# Reading a nanobody interface on a DUF503 protein

The starting design is a nanobody whose CDR2 loop lies across a helix and a neighboring strand of its target, a DUF503 domain-containing protein from Actinomycetota. All structures and binding outcomes here are predictions from modeling, not measurements.

Target: MKSLATKRAQEGTMFVGVARYDLRLPDCASLKDKRSVVRTLQSALQQKFRCAVAEVEHQDLRQRATVGVSVIADTVFHAKRMLSEVERRVEIHPGVELLHASVNVLSPEDA

Starting nanobody, numbered sequentially: DVQLVESGGGLVQPGGSLRLSCAASESIFKGRAMAWYRQGPGEQRELVAVIYVSGLTLYADSVKGRFTISRDNAKNMVYLLMSNLRPEDTAVYYCNRMSRKPWGQGTQVTVSS

Folding the sequences together gives this model.
């Protein structure tokens, strides 16, 4: 076990973990069906992880969605740990197939 | 037919290294977190390491710092690099998505005492 008395690397005390999940929704026959599945996923993520969630791409497609997620943490490690749990929840959600996932951890000062 | 093929096991001395490989069908691999499990003699199958689609990883405490999981999404391959092997690492190693079925035949790792 190591002490993390970090110096310069953690000068900012807040990190934002961001993820993009590209999804296929093979059973949706209409945009109404798709919106129902995506809203149910968003609610489940928000309730379990208290994260910000939005559909960020492919809003006009019946069988595709890109869902963006952000979490706030005090370390890069904690942000990544939270996002691994989010990704698992996305993977097992009924009616979606995870096509691609990306993760990044940002400091607000990098904006 | 065959959906998961583990390979790379063998007999190795304590402190040695092995690299396990797993070839998975696209239907098992695509869009799924992949994991290595192991089952020792008379034991239940236990999770060893996970790698998510995003590349995030998790490890069992017993293997942290010694094992490294990786994946090649283009080839539908998962790997486990095992270093500093111990007799208690002796087991059949299985690769799978984090759901339970189907299982491959596994690959035997034996760390000789």
């Amino acid at each position: 076990m190591k002490s993390l008395a970090t110096k310069r690397a953690q000068e900012g005390t807040m990190f934002v973990g961001v993820a993009r999940y590209d999804l296929r929704l093979p059973d949706c026959a209409s945009l109404k069906d798709k919106r129902s599945v995506v809203r149910t996923l968003q609610s489940a993520l928000q309730q379990k992880f208290r994260c910000a969630v939005a559909e960020v791409e492919h809003q006009d497609l019946r069988q595709r969605a890109t869902v963006g997620v952000s979490v706030i943490a005090d370390t890069v490690f904690h942000a990544k740990r939270m996002l691994s749990e989010v990704e698992r929840r996305v993977e097992i959600h009924p009616g979606v197939e995870l096509l691609h996932a990306s993760v990044n951890v940002l400091s607000p000062e990098d904006a | 037919d065959v959906q998961l093929v583990e390979s790379g096991g063998g007999l190795v001395q304590p402190g040695g290294s092995l690299r396990l490989s797993c070839a998975a069908s696209e239907s098992i691999f695509k869009g799924r977190a992949m994991a290595w499990y192991r089952q020792g003699p008379g034991e239940q199958r236990e999770l060893v390491a996970v790698i998510y689609v995003s590349g995030l990883t998790l490890y069992a405490d017993s293997v942290k710092g010694r094992f490294t999981i990786s994946r090649d999404n283009a080839k539908n391959m998962v790997y486990l690099l095992m270093s500093n092997l111990r007799p208690e690492d002796t087991a059949v190693y299985y690769c799978n998505r984090m759901s339970r079925k189907p299982w491959g035949q596994g690959t035997q790792v034996t760390v000789s005492s």

In CDR2, Tyr52 rests on target Ser84, Glu87 and Arg88, while Val53 and Ser54 hydrogen-bond to target Glu87 and touch the strand. Binder Leu56 covers target Lys80, Leu83, Ser84 and Val103, and binder Leu58 meets target Arg81. In CDR1, Arg32 and the Ala33 backbone engage target Glu91. In CDR3, Met98 leans on target Arg88.

Every swap is in the nanobody, and each round is built on and compared with the running best.

## The helix face

Problem 1: Is binding gained or reduced with A33S + Y52F + L58E + M98Y?

Solution: Gained, the model predicts, and this becomes the running best. Ser33 adds a side-chain hydrogen bond to target Glu91, and Glu58 trades contact with target Arg81 for a hydrogen bond to Ser84. Phe52 lets go of target Arg88, while Tyr98 stays against it. The new polar bonds may help, but no swap is isolated.

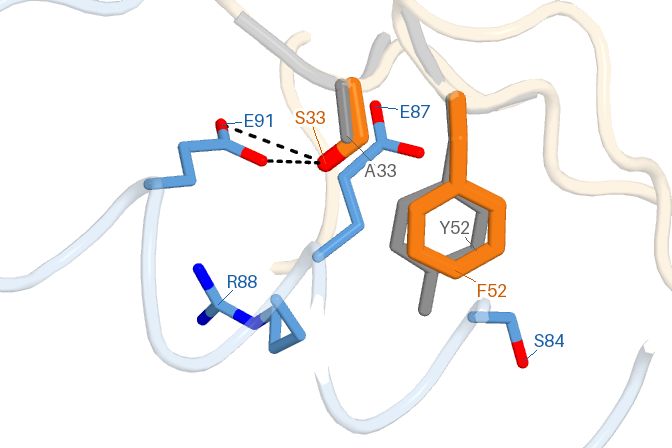
Y52F and A33S by target Ser84, Glu87, Arg88 and Glu91, with old side chains gray, new ones orange and target residues blue. Here and below, any dashes link polar atoms that lie close in one sampled model; the discussion ignores those that don't recur across predictions.

Problem 2: Does G31M + S54K + L56Y + Y98D weaken binding?

Solution: Yes, sharply, by prediction. The model cannot place this variant reliably. Lys54 removes the hydroxyl that bonded to target Glu87, and bulkier side chains at 54 and 56 may crowd the strand.

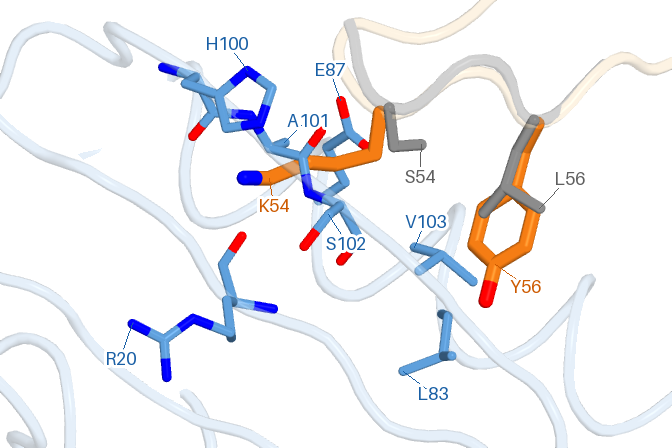
L56Y and S54K, overlaid on the earlier pose near target Leu83, Glu87 and Val103.

Problem 3: Good or bad for binding: R32Y + S33A + F52L?

Solution: Very bad, as modeled, with no dependable docking. Losing both the Arg32 charge and the Ser33 hydroxyl may loosen the hold on target Glu91. Alanine was compatible with the starting pose, so it is a doubtful sole cause.

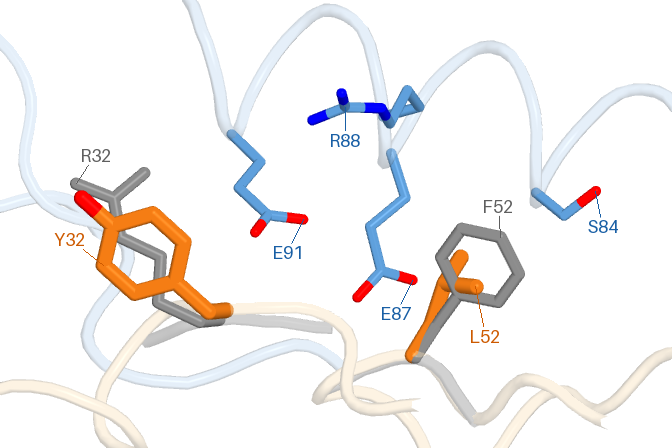
F52L and R32Y, overlaid on the earlier pose near target Glu87, Arg88 and Glu91.

Problem 4: Should R32K + S33L + F52L + L56S be avoided?

Solution: Yes, predicted binding drops steeply and the placement becomes uncertain. Leu33 puts a greasy group beside target Glu91, and Ser56 offers little cover for target Leu83 and Val103. Either could contribute.

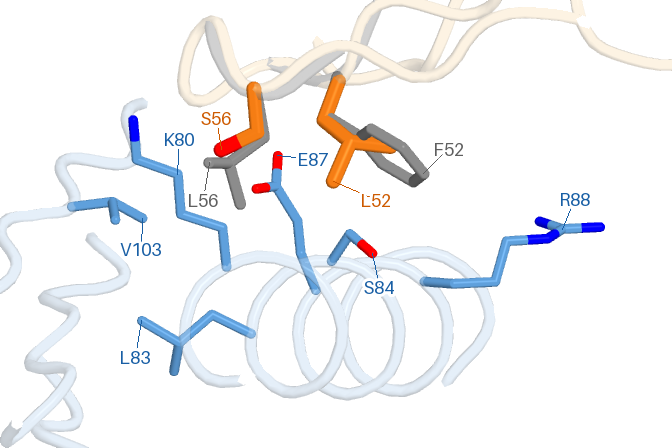
L56S and F52L, overlaid on the earlier pose near target Leu83, Ser84 and Val103.

Problem 5: Is binding gained or reduced with F52E?

Solution: Greatly reduced, in a prediction that finds no convincing arrangement. Phe52 lies on target Ser84 and Glu87, so glutamate likely sacrifices nonpolar contact while bringing two negative charges together.

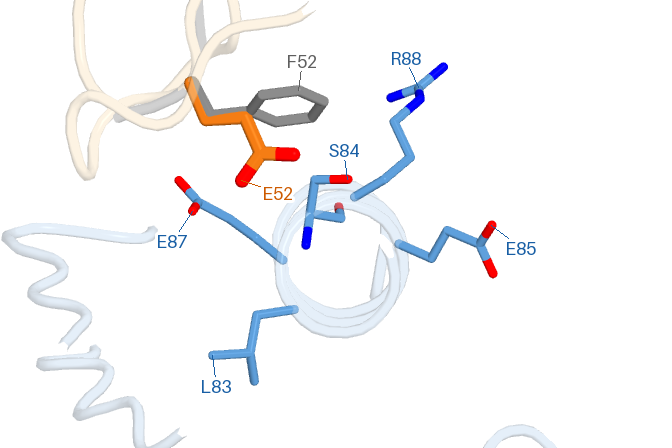
F52E, overlaid on the earlier pose near target Ser84, Glu87 and Arg88.

## The strand and nearby loop contacts

Problem 6: Does V53L + L56I + R100A weaken binding?

Solution: No, it is predicted to strengthen it, giving a new running best. Leu53 keeps its backbone bond to target Glu87 and reaches target His100 as well as Leu98 and Ala101, perhaps filling that surface better. Ile56 has the same partners as leucine, and binder position 100 makes no lasting contact before or after. The credit cannot be divided.

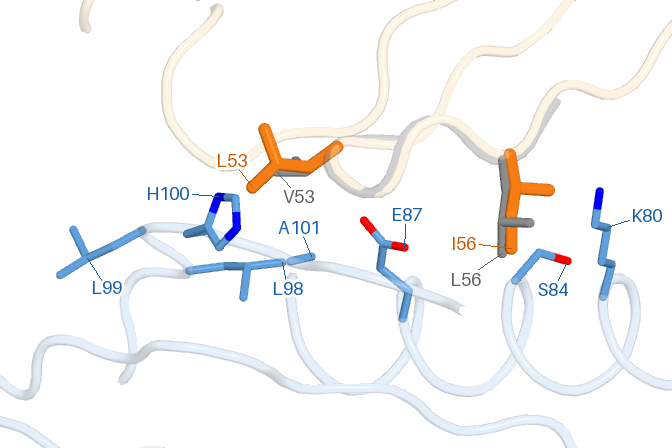
L56I and V53L by target Lys80, Ser84, Leu98, His100 and Ala101.

Problem 7: Good or bad for binding: F52K + L53M + S99G?

Solution: Very bad, by prediction, and the docking is unresolved. Lys52 replaces a nonpolar ring with a charge near target Arg88, a plausible problem. Met53 also alters the strand contact, whereas binder Ser99 only grazed that arginine.

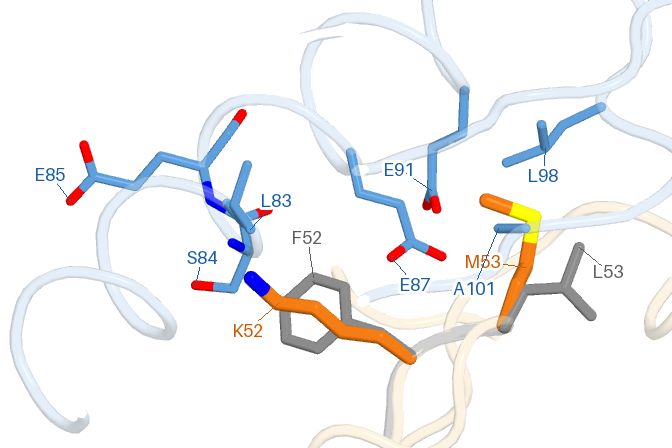
L53M and F52K, overlaid on the earlier pose near target Glu87, Leu98 and Ala101.

Problem 8: Should S33I be avoided?

Solution: Yes, modeled binding falls heavily, leaving no trustworthy pose. Isoleucine cannot reproduce serine's side-chain bond to target Glu91. Since alanine also lacks that bond yet docks in the starting design, extra bulk probably matters too.

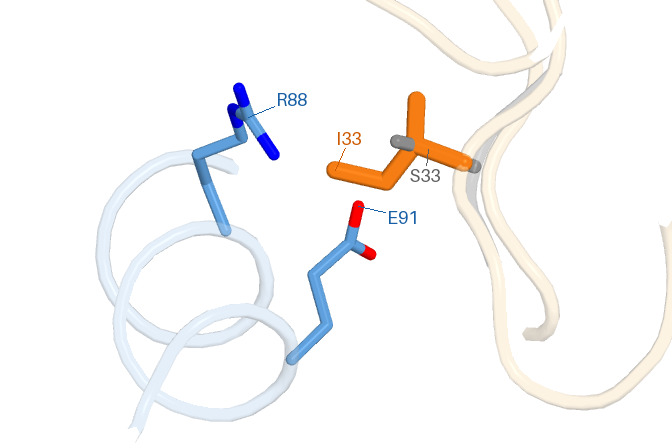
S33I, overlaid on the earlier pose near target Arg88 and Glu91.

Problem 9: Is binding gained or reduced with F52Y + L53M + S54Q + I56K?

Solution: Much reduced, the model says, and the nanobody moves elsewhere. Tyr52 now meets target Phe15, Thr75 and Val76, hydrogen-bonding to the Val76 backbone. The other new residues merely brush the target, and the CDR2 bonds to Glu87 are gone.

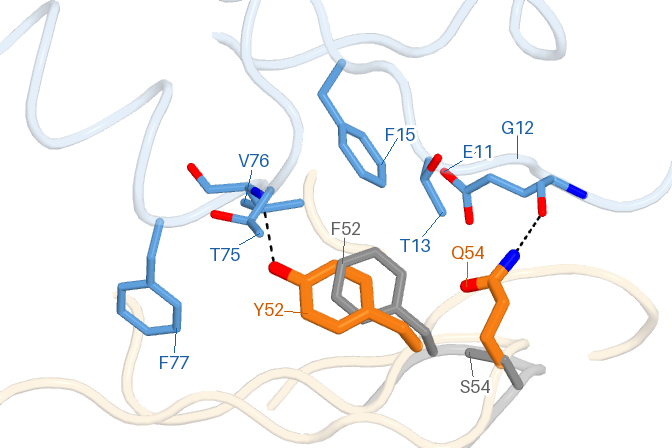
F52Y and S54Q near target Glu11, Phe15, Thr75 and Val76, with the old binder overlaid on the new pose.

Problem 10: Does G31Y + F52H + L53Y weaken binding?

Solution: Yes, severely, with no settled placement predicted. Binder Gly31 and Leu53 both border target Leu98, where two tyrosines may not fit. His52 also makes the helix contact more polar.

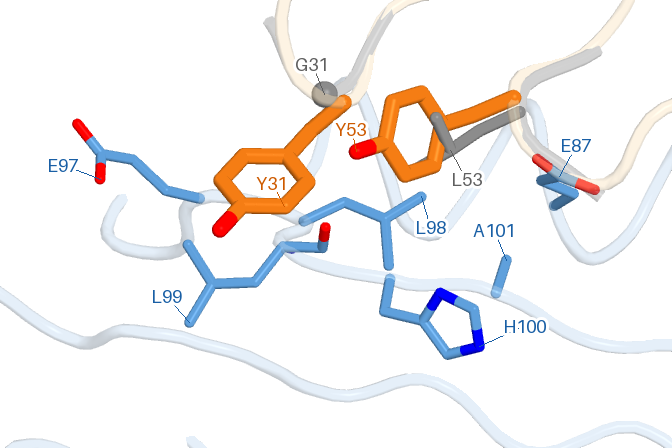
L53Y and G31Y, overlaid on the earlier pose near target Leu98, His100 and Ala101.

## Around target Glu87, Arg88 and Glu91

Problem 11: Good or bad for binding: S33Q + F52Y + S54Y + S99N?

Solution: Very bad, as computed, and the pose is unreliable. The serines that bonded to target Glu91 and Glu87 both give way to larger residues, which probably cannot reproduce those close contacts.

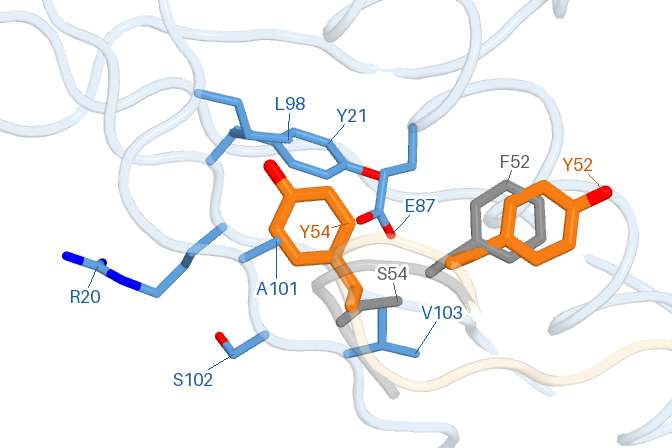
S54Y and F52Y, overlaid on the earlier pose near target Glu87, Ala101 and Val103.

Problem 12: Should Y98E be avoided?

Solution: No, it boosts predicted binding and joins the running best. Where tyrosine simply leaned on target Arg88, binder Glu98 forms a salt bridge. Binder Glu58 now bridges to that arginine too, and Phe52 regains contact with it. Complementary charge is the likely benefit.

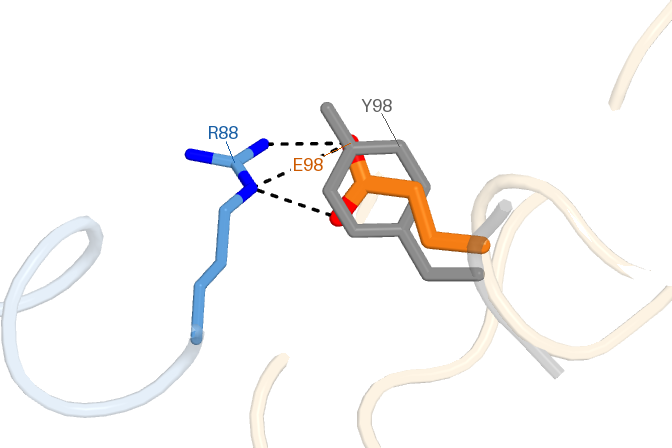
Y98E beside target Arg88.

Problem 13: Is binding gained or reduced with G31A + R32S + L53E + E98D?

Solution: Strongly reduced, by prediction, with no clear docking. Glu53 brings a charge to the nonpolar patch at target Leu98 and Ala101. Ser32 and Asp98 may also be too short for target Glu91 and Arg88, respectively.

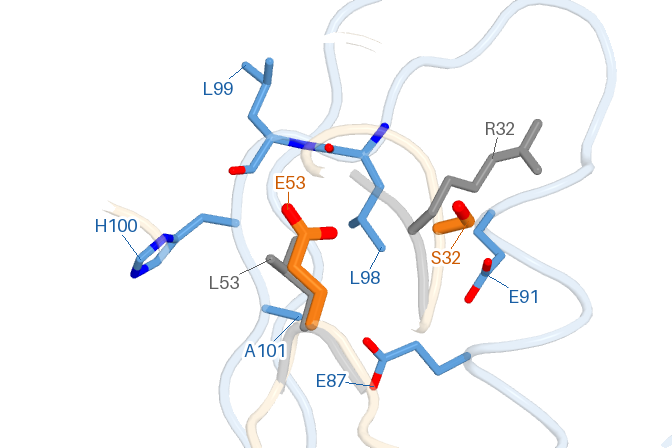
L53E and R32S, overlaid on the earlier pose near target Glu91, Leu98 and Ala101.

Problem 14: Does G31N + S33I + F52H + I56A weaken binding?

Solution: Yes, drastically, and the model loses confidence in the pose. S33I was already damaging alone, and Ala56 probably leaves target Leu83 and Val103 less covered.

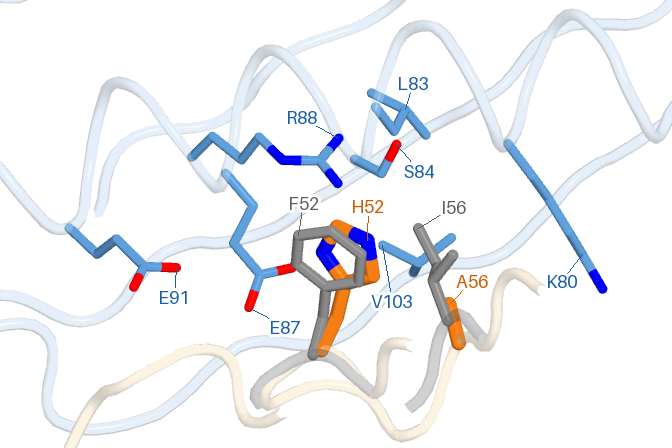
F52H and I56A, overlaid on the earlier pose near target Leu83, Glu87 and Val103.

Problem 15: Good or bad for binding: F52Y?

Solution: Very bad, the model predicts. Tyr52 keeps the ring's contacts and even adds a hydrogen bond to target Arg88. However, binder Arg32 loses target Glu91, Ser54 loses target Ser102, and Glu58 loses a salt bridge to target Arg81. Accommodating the hydroxyl may shift the interface, costing more than the bond earns.

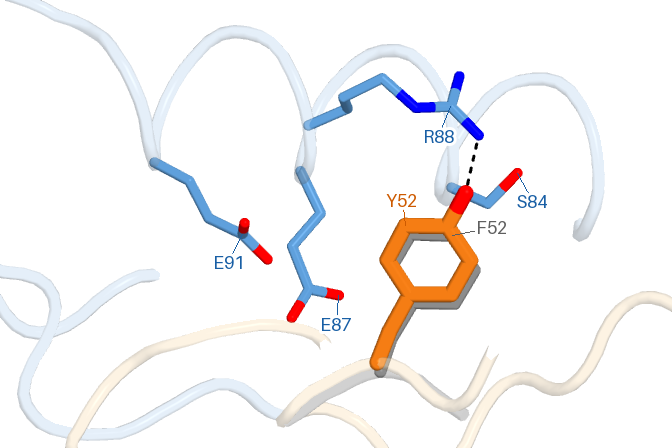
F52Y by target Ser84, Glu87, Arg88 and Glu91.

Problem 16: Should R32F + S33T + F52L + I56L be avoided?

Solution: Yes, predicted binding drops, though not drastically. All four positions keep their partners, with Thr33 preserving the hydrogen bonds to target Glu91. Binder Glu58 loses its salt bridge to target Arg81, which may explain the decline. Leu52 can evidently support the pose, so it need not be the culprit in rounds 3 and 4.

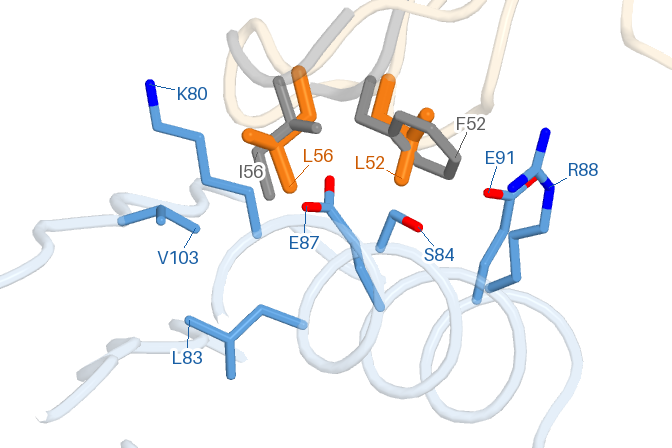
I56L and F52L by target Leu83, Ser84, Glu87, Arg88 and Val103.

Problem 17: Is binding gained or reduced with S54Y?

Solution: Greatly reduced, as modeled, with no credible placement. Ser54 bonds to target Glu87 while tucked against Ala101, Ser102 and Val103. Tyrosine also has a hydroxyl, but its ring is probably too large for this space.

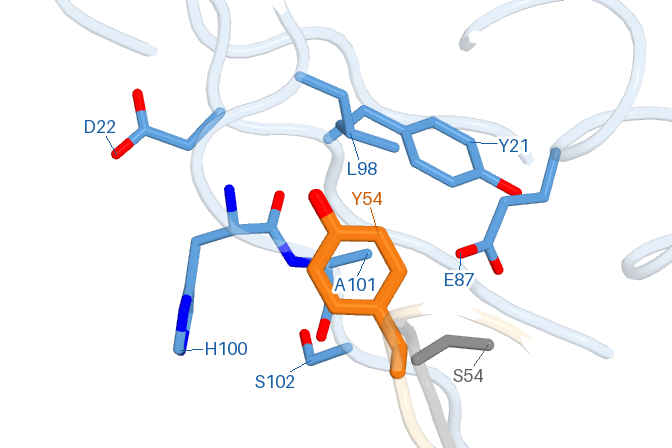
S54Y, overlaid on the earlier pose near target Glu87, Ala101 and Ser102.

## What the target wants

The overall best comes from round 12 and carries A33S + Y52F + V53L + L56I + L58E + M98E + R100A. It is predicted to bind far better than the start, with a confidently modeled interface.

Final nanobody: DVQLVESGGGLVQPGGSLRLSCAASESIFKGRSMAWYRQGPGEQRELVAVIFLSGITEYADSVKGRFTISRDNAKNMVYLLMSNLRPEDTAVYYCNRESAKPWGQGTQVTVSS

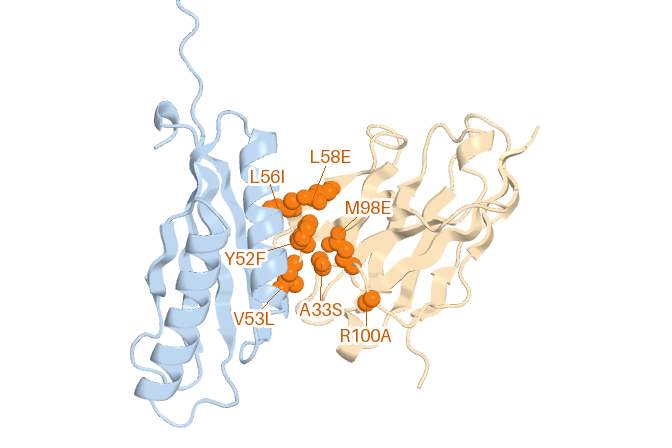
The final complex, with the target pale blue, the binder pale orange and side chains that differ from the start as orange spheres.

The predictions favor a nonpolar CDR2 surface: Phe52 on the target helix, Leu53 against the strand, and Ile56 over target Leu83 and Val103. They favor small hydroxyl side chains at binder positions 33 and 54, bonding to target Glu91 and Glu87, with Arg32 retained alongside. Glutamates at binder positions 58 and 98 complement target Arg88, and Glu58 also pairs with Arg81.

The clearest things to avoid, each predicted to hurt on its own, are isoleucine at 33, tyrosine at 54, and glutamate or tyrosine at 52. Changes to Gly31, and charged or polar replacements at 53 and 56, appear only in poorly performing combinations, so the case against them is less certain.